# Editing an antibody against mitomycin resistance protein

Target, a bacterial mitomycin resistance protein (residues unprefixed): MLTNLTALPNIGKAIASDLMAIGIDSSDDLKGKDPQKVFNDLKTVMGHRHDPCVYYTLLSVKHFIDTGESLPWWKFTAKGKADLASSARRTS

Starting antibody Fv (heavy chain H:, light chain L:, each numbered sequentially): VH: QVQLVESGGGLIQPGGSLRLSCAVSGFNIDDYLMTWVRQAPGKGLEWVSVIIDEEDFDYADSVVGRFTISRDNSKNTLYLQMNSLRAEDTAVYYCASGDEENYKHTGFDYWGQGTLVTVSS VL: DIQMTQSPSTLSASVGDRVTITCRASQSIKHDLAWYQQKPGKAPKLLIYDGDDLQSGVPSRFSGSGSGTEFTLTISSLQPDDFATYYCQQRVFFSYSTFGQGTKVDIK

Backbone model:
Amino acid sequence: MLTNLTALPNIGKAIASDLMAIGIDSSDDLKGKDPQKVFNDLKTVMGHRHDPCVYYTLLSVKHFIDTGESLPWWKFTAKGKADLASSARRTS
Amino acid sequence: QVQLVESGGGLIQPGGSLRLSCAVSGFNIDDYLMTWVRQAPGKGLEWVSVIIDEEDFDYADSVVGRFTISRDNSKNTLYLQMNSLRAEDTAVYYCASGDEENYKHTGFDYWGQGTLVTVSS
Amino acid sequence: DIQMTQSPSTLSASVGDRVTITCRASQSIKHDLAWYQQKPGKAPKLLIYDGDDLQSGVPSRFSGSGSGTEFTLTISSLQPDDFATYYCQQRVFFSYSTFGQGTKVDIK
């Protein structure tokens, strides 16, 4: 549901709509999900908009779900860059 | 109340340097994306640079290698160091940002009134 | 890069007219578009964010519509305070942005 998703930290209307397009309609649908798998699933829906900042946003959402703490997405750039670099190394 | 105040503009010859400042009150710049936008006289708005933190920043192609964005969180001040200035850099320079909820949406809620940089022989 | 094209570049209108300004993106930006009003010698003022959301304190005669690549700013009944230049802005990536070239609304 768009209103439920946009209540999450760093989630705006466009990313909420993208999440709904892959079957994620609420914060409950994100519990226990791997943020990197969600990020990868978003690729076909987002096309050129599928940017690393989307992954940093998903990390911030997982942090909020796990701890209740709302942080800006850029607090997750170090972990996000490390995660994405590790994945790219495996495929190259 | 949120206030952004640019300073440091003026008249400079081509090849010269200027440092712009944006003093911020009403929020801590460490918690926001801080942006420079410029507007040549009679022309439209042009994004110039953004700083997220000391390791994450970006520049428009027209200024990369010549301009440096930085900040001093203890003074709550954003800077733009402009080197190797050219006539086409003549513009009013604005600092801009969104509020904390702006991480969710696309607009810049906060703008300074701008500082004029004129690059002329 | 995502190019933003506004039309028209200039329009003339009378108080009370319905005014429509169009902004087209070279690639889909979904909902990630803002509209600004700017008067001579002043900083831009945010009117609309996320395509169709009205900023606090902005009169309800302003509205935004569209998604994807085509967006419209509408002023339902033009007022004297509305003669200004209007800019659209895309911000698909939080660290990068592009503005349209502007639309000047002049008194007829």
């Amino acid at each position: 549901m768009l209103t439920n998703l946009t209540a999450l930290p760093n989630i705006g209307k466009a990313i909420a709509s993208d999440l709904m397009a892959i079957g994620i309609d609420s914060s409950d649908d994100l519990k226990g999900k791997d943020p990197q798998k969600v990020f990868n699933d978003l690729k076909t829906v987002m096309g050129h908009r599928h940017d690393p900042c989307v992954y940093y946003t998903l990390l911030s959402v997982k942090h909020f779900i796990d701890t209740g703490e709302s942080l800006p997405w850029w607090k997750f750039t170090a972990k996000g860059k490390a995660d994405l670099a590790s994945s790219a190394r495996r495929t190259s | 109340q949120v206030q952004l105040v640019e300073s440091g503009g003026g008249l400079i010859q081509p090849g010269g340097s200027l440092r712009l400042s944006c003093a911020v009150s009403g929020f801590n710049i460490d918690d926001y994306l801080m942006t420079w936008v410029r507007q040549a006289p009679g022309k439209g708005l042009e994004w110039v640079s953004v700083i997220i933190d000391e390791e994450d920043f970006d520049y428009a192609d027209s200024v990369v290698g010549r301009f440096t964005i930085s900040r001093d969180n203890s003074k709550n001040t954003l800077y733009l160091q402009m080197n190797s200035l050219r006539a086409e850099d003549t513009a009013v320079y604005y600092c801009a940002s969104g509020d904390e909820e702006n991480y969710k949406h696309t607009g810049f809620d906060y703008w300074g009134q701008g500082t004029l940089v004129t690059v002329s022989s | 890069d995502i190019q933003m094209t506004q039309s028209p570049s200039t329009l003339s209108a009378s108080v009370g007219d319905r005014v429509t300004i169009t902004c087209r993106a070279s690639q889909s930006i979904k909902h990630d578009l803002a509209w600004y009003q700017q008067k001579p010698g002043k900083a831009p003022k945010l009117l609309i964010y996320d395509g169709d959301d009205l900023q606090s304190g902005v009169p309800s005669r302003f509205s935004g519509s569209g998604s994807g690549t085509e967006f419209t700013l509408t002023i339902s009944s033009l007022q004297p305070d509305d003669f200004a230049t209007y800019y659209c802005q895309q911000r698909v990536f939080f660290s990068y942005s592009t503005f349209g070239q502007g639309t000047k609304v002049d008194i007829k």

All structures and binding outcomes here are computed predictions, not measurements.

## Step 1

With L:Ser28→Asp/L:Asp50→Asn/L:Val92→Tyr, the modelled interface deteriorated sharply. Originally, L:Ser28 and L:Asp50 made backbone hydrogen bonds with His48 and Lys13, respectively, while L:Val92 packed against Arg49. Tyrosine may have been too bulky there, but the variant could not be placed reliably, and no single edit could be blamed.

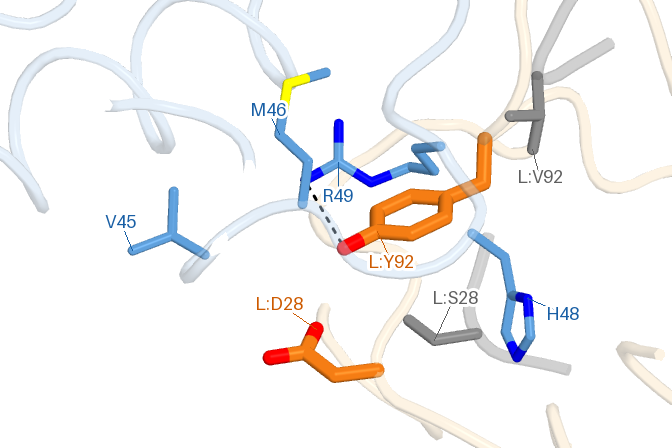
L:Val92→Tyr and L:Ser28→Asp near His48 and Arg49, with old side chains gray, new ones orange and target residues blue. These views use one predicted model apiece and draw its polar contacts as dashes; the text goes by what most predictions agree on, which may be fewer bonds.

## Step 2

L:Lys30→Pro/L:Asp53→Gln also made the modelled interface deteriorate severely. L:Lys30 had formed a salt bridge with Asp18, and L:Asp53 another with Lys13. Neither replacement is charged, and proline could also have distorted CDR-L1. No dependable binding position emerged.

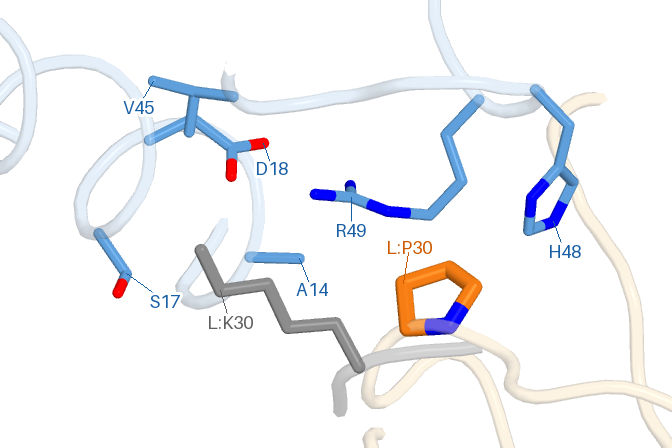
L:Lys30→Pro near Ser17, Asp18 and Arg49, overlaid on the earlier design's pose.

## Step 3

The single edit L:Ile29→Asp caused a large deterioration of the modelled interface. The isoleucine only grazed Arg49, so contacts hardly explained why the placement became uncertain. A hydrophobic residue here often anchors CDR-L1 internally, a role aspartate would fill poorly.

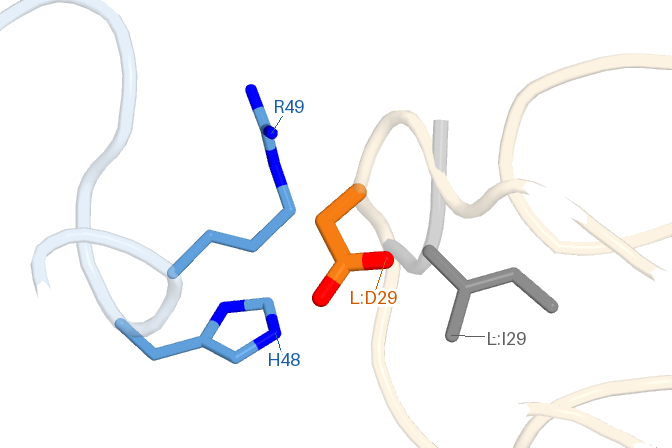
L:Ile29→Asp near His48 and Arg49, overlaid on the earlier design's pose.

## Step 4

H:Lys104→His/L:His31→Tyr improved the modelled interface and became the current lead. In CDR-H3, H:His104 gave up lysine's hydrogen bond to the Thr6 backbone but extended its packing from Asn10 and Ile11 to Gly12. L:Tyr31 kept histidine's contacts with Lys13 and Ala14. Flat rings may suit this stretch, though the edits' contributions were inseparable.

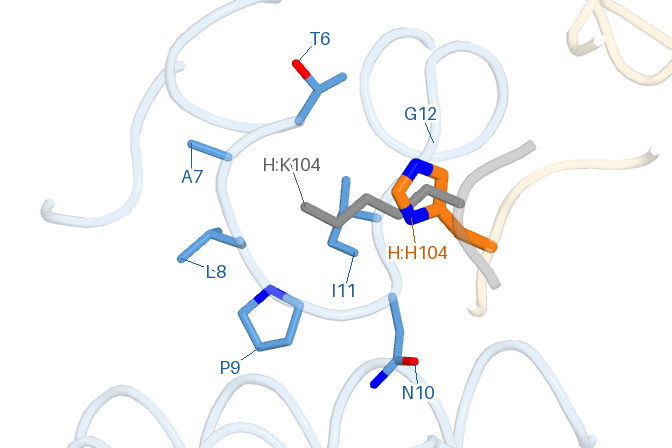
H:Lys104→His beside Thr6, Asn10, Ile11 and Gly12.

## Step 5

After L:Asp32→Glu/L:Asp53→Asn/L:Val92→Tyr, the modelled interface deteriorated greatly. L:Asp32 had only brushed Ala14, but the other edits again removed a negative charge beside Lys13 and added bulk beside Arg49. Either might explain why the antibody found no reliable position.

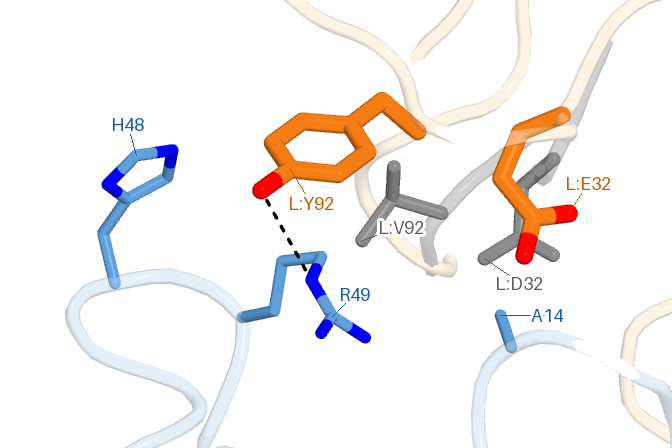
L:Val92→Tyr and L:Asp32→Glu near Ala14, His48 and Arg49.

## Step 6

H:Ile52→Arg/H:Tyr103→Leu left the modelled interface about level, and the current lead stood. Arginine preserved the packing against Trp73 and Trp74. Leucine retained Trp74 but lost tyrosine's contacts with Asn10, Leu71 and Pro72. The salt bridge from H:Asp56 to Lys81 also disappeared, suggesting some tolerance in this region.

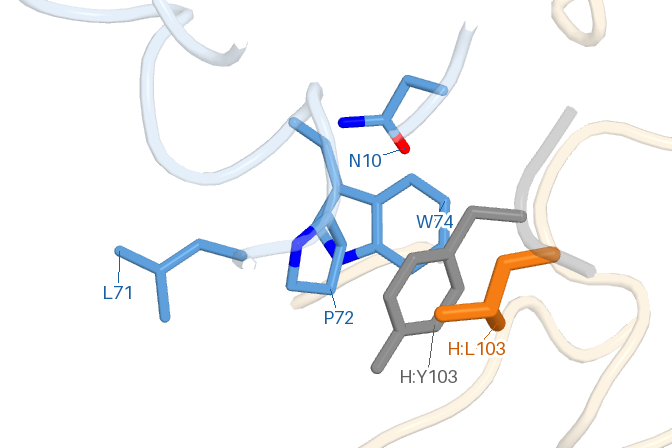
H:Tyr103→Leu near Asn10, Leu71, Pro72 and Trp74.

## Step 7

A steep deterioration of the modelled interface followed L:Tyr31→Arg/L:Asp53→Glu. Both original residues contacted Lys13, and the variant had no trustworthy placement. Arginine could have repelled that lysine, while glutamate, though still negative, may have been too long to preserve the salt bridge.

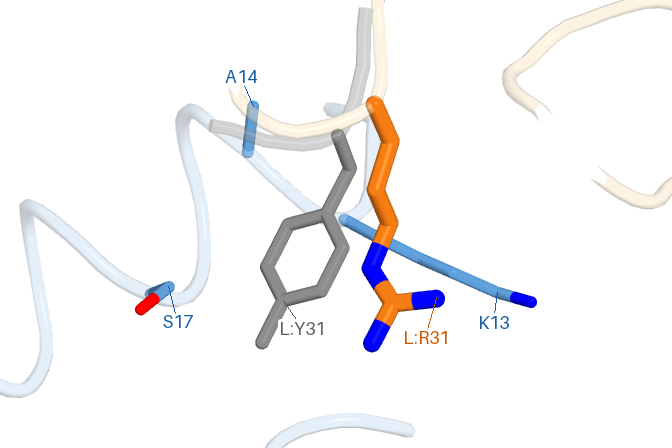
L:Tyr31→Arg near Lys13, Ala14 and Ser17.

## Step 8

On its own, L:Phe94→Pro improved the modelled interface and entered the current lead. Proline packed against Cys53 and Trp73 just as phenylalanine had, so the contacts did not explain the gain. Its compact ring may have stiffened CDR-L3 in a useful shape.

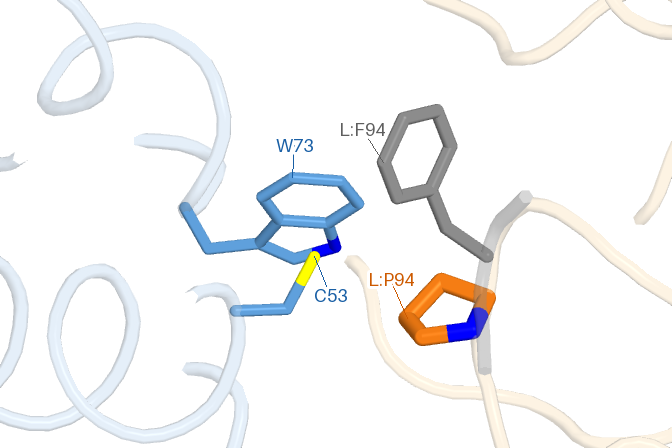
L:Phe94→Pro beside Cys53 and Trp73.

## Step 9

The edits H:Asn102→Gln/L:Tyr31→Leu were discarded because the modelled interface deteriorated. Glutamine lost asparagine's faint contact with Pro9 and Asn10. Leucine still packed against Lys13 and Ala14, but may have covered that helix less well than a flat ring.

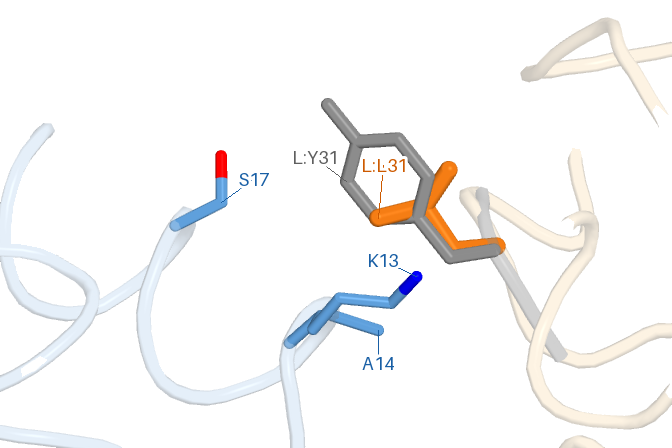
L:Tyr31→Leu near Lys13, Ala14 and Ser17.

## Step 10

With H:Tyr32→His/L:Tyr31→Gln, the modelled interface deteriorated markedly. H:His32 skimmed Trp74 as tyrosine had, whereas L:Gln31 lost Ala14 and scarcely reached Lys13. The lost light-chain packing was the likelier cause.

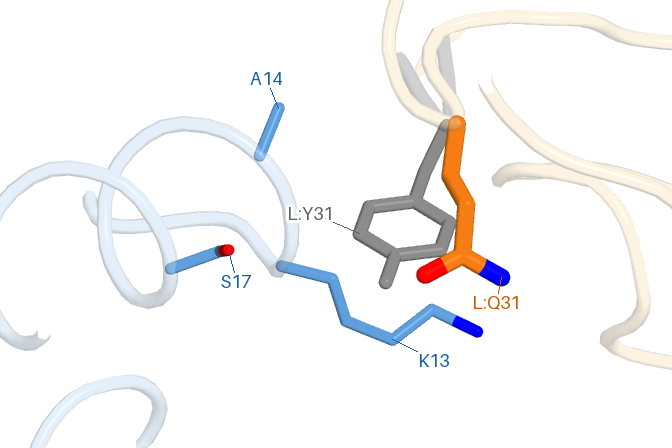
L:Tyr31→Gln near Lys13, Ala14 and Ser17.

## Step 11

H:Asp56→Phe/H:Tyr103→Met made little difference to the modelled interface and was not kept. Phenylalanine traded the Lys81 salt bridge for packing against Cys53 and Trp73. Methionine lost Pro72 and Trp74 and only grazed Asn10, while H:Leu33 also lost Trp74. The new hydrophobic contacts may have offset these losses.

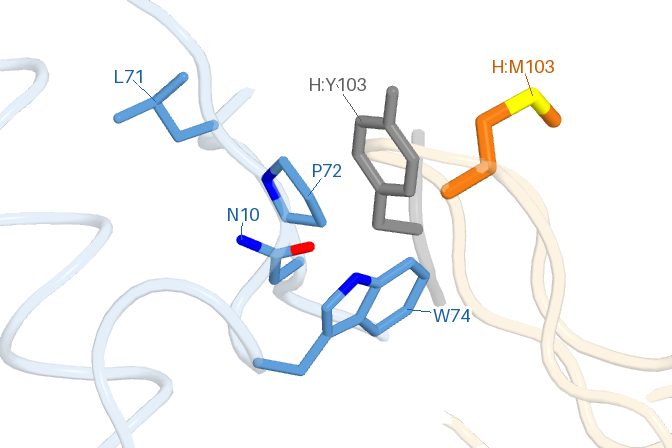
H:Tyr103→Met near Asn10, Leu71, Pro72 and Trp74.

## Step 12

The combination H:Tyr103→Ile/L:Gln27→Asn/L:Pro94→Ile made the modelled interface deteriorate. H:Ile103 barely reached Asn10 and lost Pro72 and Trp74, and H:His104 lost Gly12. New hydrogen bonds from L:Asn27 to His48 and H:Asp99 to Trp73 did not compensate. L:Ile94 retained proline's partners, but possibly not its stiffening effect.

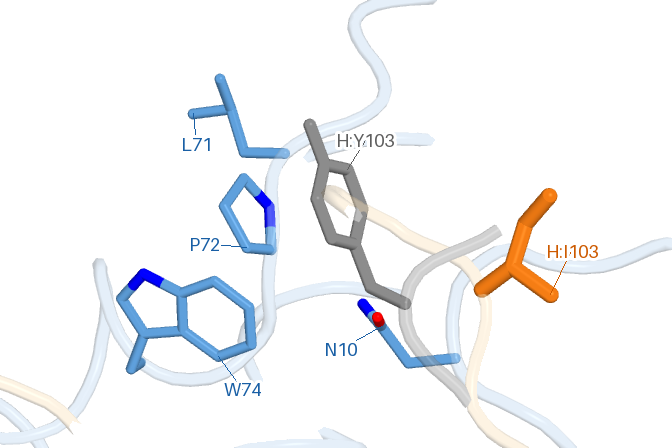
H:Tyr103→Ile near Asn10, Leu71, Pro72 and Trp74.

## Step 13

H:Tyr32→Gln/H:Tyr103→Trp/L:Lys30→Ala became the current lead, as the modelled interface improved. H:Gln32 still only brushed Trp74, and H:Trp103 packed against Asn10 without tyrosine's Pro72 and Trp74 contacts. L:Ala30 kept its packing on Ala14 and Arg49 but surrendered the Ser17 hydrogen bond and Asp18 salt bridge. Removing lysine's positive charge beside Arg49 may have helped. Proline also removed it in step 2, but with a backbone constraint and an accompanying loss of L:Asp53.

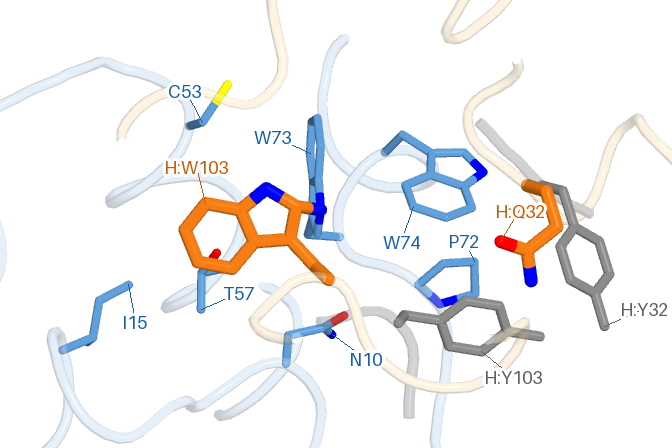
H:Tyr103→Trp and H:Tyr32→Gln near Asn10, Pro72, Trp73 and Trp74.

## Step 14

An improvement in the modelled interface followed H:Asp53→Thr/L:Arg91→Tyr, and both edits were carried forward. Aspartate had only skimmed Trp74 and Thr77, whereas threonine packed against Trp74, perhaps because an uncharged, methyl-bearing side chain suits an aromatic surface. H:Trp103 gained a backbone hydrogen bond with Trp73. Neither residue at L:91 made steady target contact, so any contribution there was probably indirect.

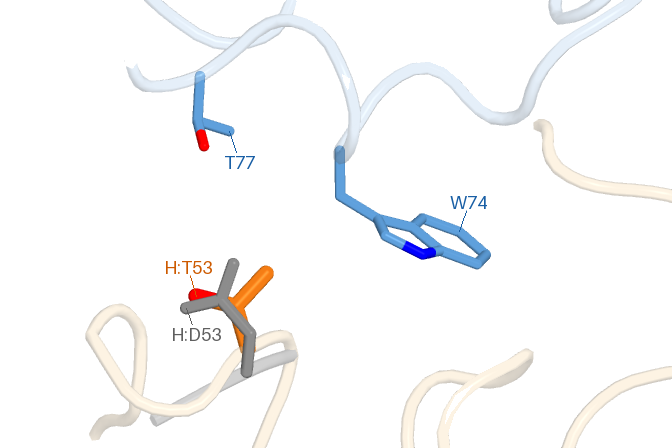
H:Asp53→Thr beside Trp74 and Thr77.

## Step 15

Under H:Leu33→Pro/L:Gly51→Ala, the modelled interface held roughly steady, and the current lead remained. Proline kept leucine's contact with Trp74 but lost Trp73, at no evident net cost. Neither glycine nor alanine at L:51 engaged the target consistently.

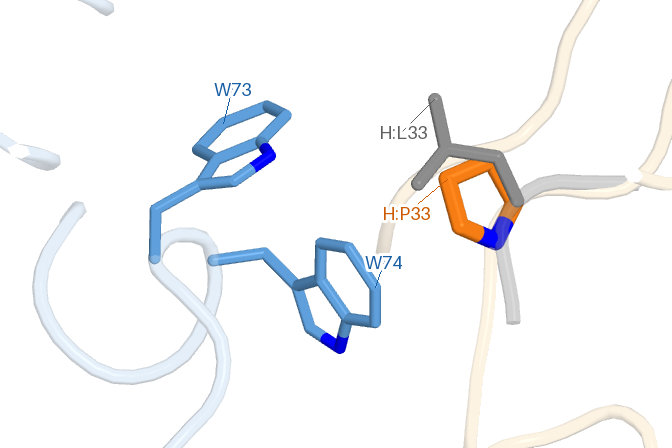
H:Leu33→Pro beside Trp73 and Trp74.

## Step 16

H:Phe108→Leu/H:Asp109→Phe left the modelled interface essentially unchanged and was not adopted. Both CDR-H3 positions lacked steady target contact before and after, which plausibly explained their tolerance.

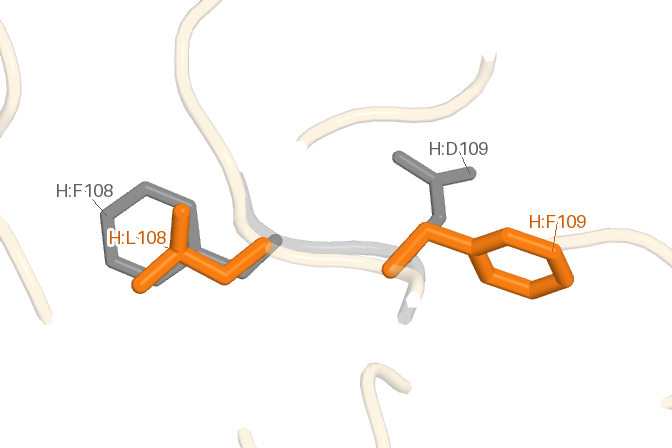
H:Phe108→Leu and H:Asp109→Phe, with no target residue close enough to be drawn.

## The final design and what the target favors

The best design came from step 14 and combined the edits of steps 4, 8, 13 and 14. Its interface was confidently modelled and greatly improved over the start.

Final sequence: VH: QVQLVESGGGLIQPGGSLRLSCAVSGFNIDDQLMTWVRQAPGKGLEWVSVIITEEDFDYADSVVGRFTISRDNSKNTLYLQMNSLRAEDTAVYYCASGDEENWHHTGFDYWGQGTLVTVSS VL: DIQMTQSPSTLSASVGDRVTITCRASQSIAYDLAWYQQKPGKAPKLLIYDGDDLQSGVPSRFSGSGSGTEFTLTISSLQPDDFATYYCQQYVFPSYSTFGQGTKVDIK

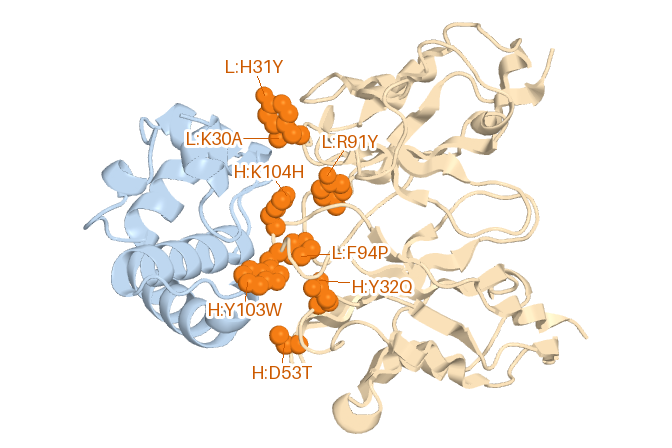
The final complex, with the target pale blue, the binder pale orange and side chains that differ from the start as orange spheres.

The predictions favor acidic partners for Lys13, supplied by L:Asp52 and L:Asp53 alongside the backbone hydrogen bond involving L:Asp50. They favor rings along Asn10 to Ala14, namely H:His104 and L:Tyr31. Around His48 and Arg49, modest, uncharged side chains at L:Ser28, L:Ala30 and L:Val92 appear suitable, with L:Phe93 packing against Arg49 and Asp51.

At Trp73 and Trp74, the predictions favor largely nonpolar packing from H:Leu33, H:Ile52, H:Thr53 and L:Pro94. In the final model, H:Trp103 spanned Asn10, Ser70 to Pro72 and Trp74, although smaller residues there were sometimes tolerated. The salt bridge between H:Asp56 and Lys81 seemed dispensable.

The clearest edit to avoid is aspartate in place of L:Ile29. Replacing L:Asp53, putting tyrosine at L:92 or removing the ring at L:31 also accompanied deterioration in every model tried, though always alongside other edits.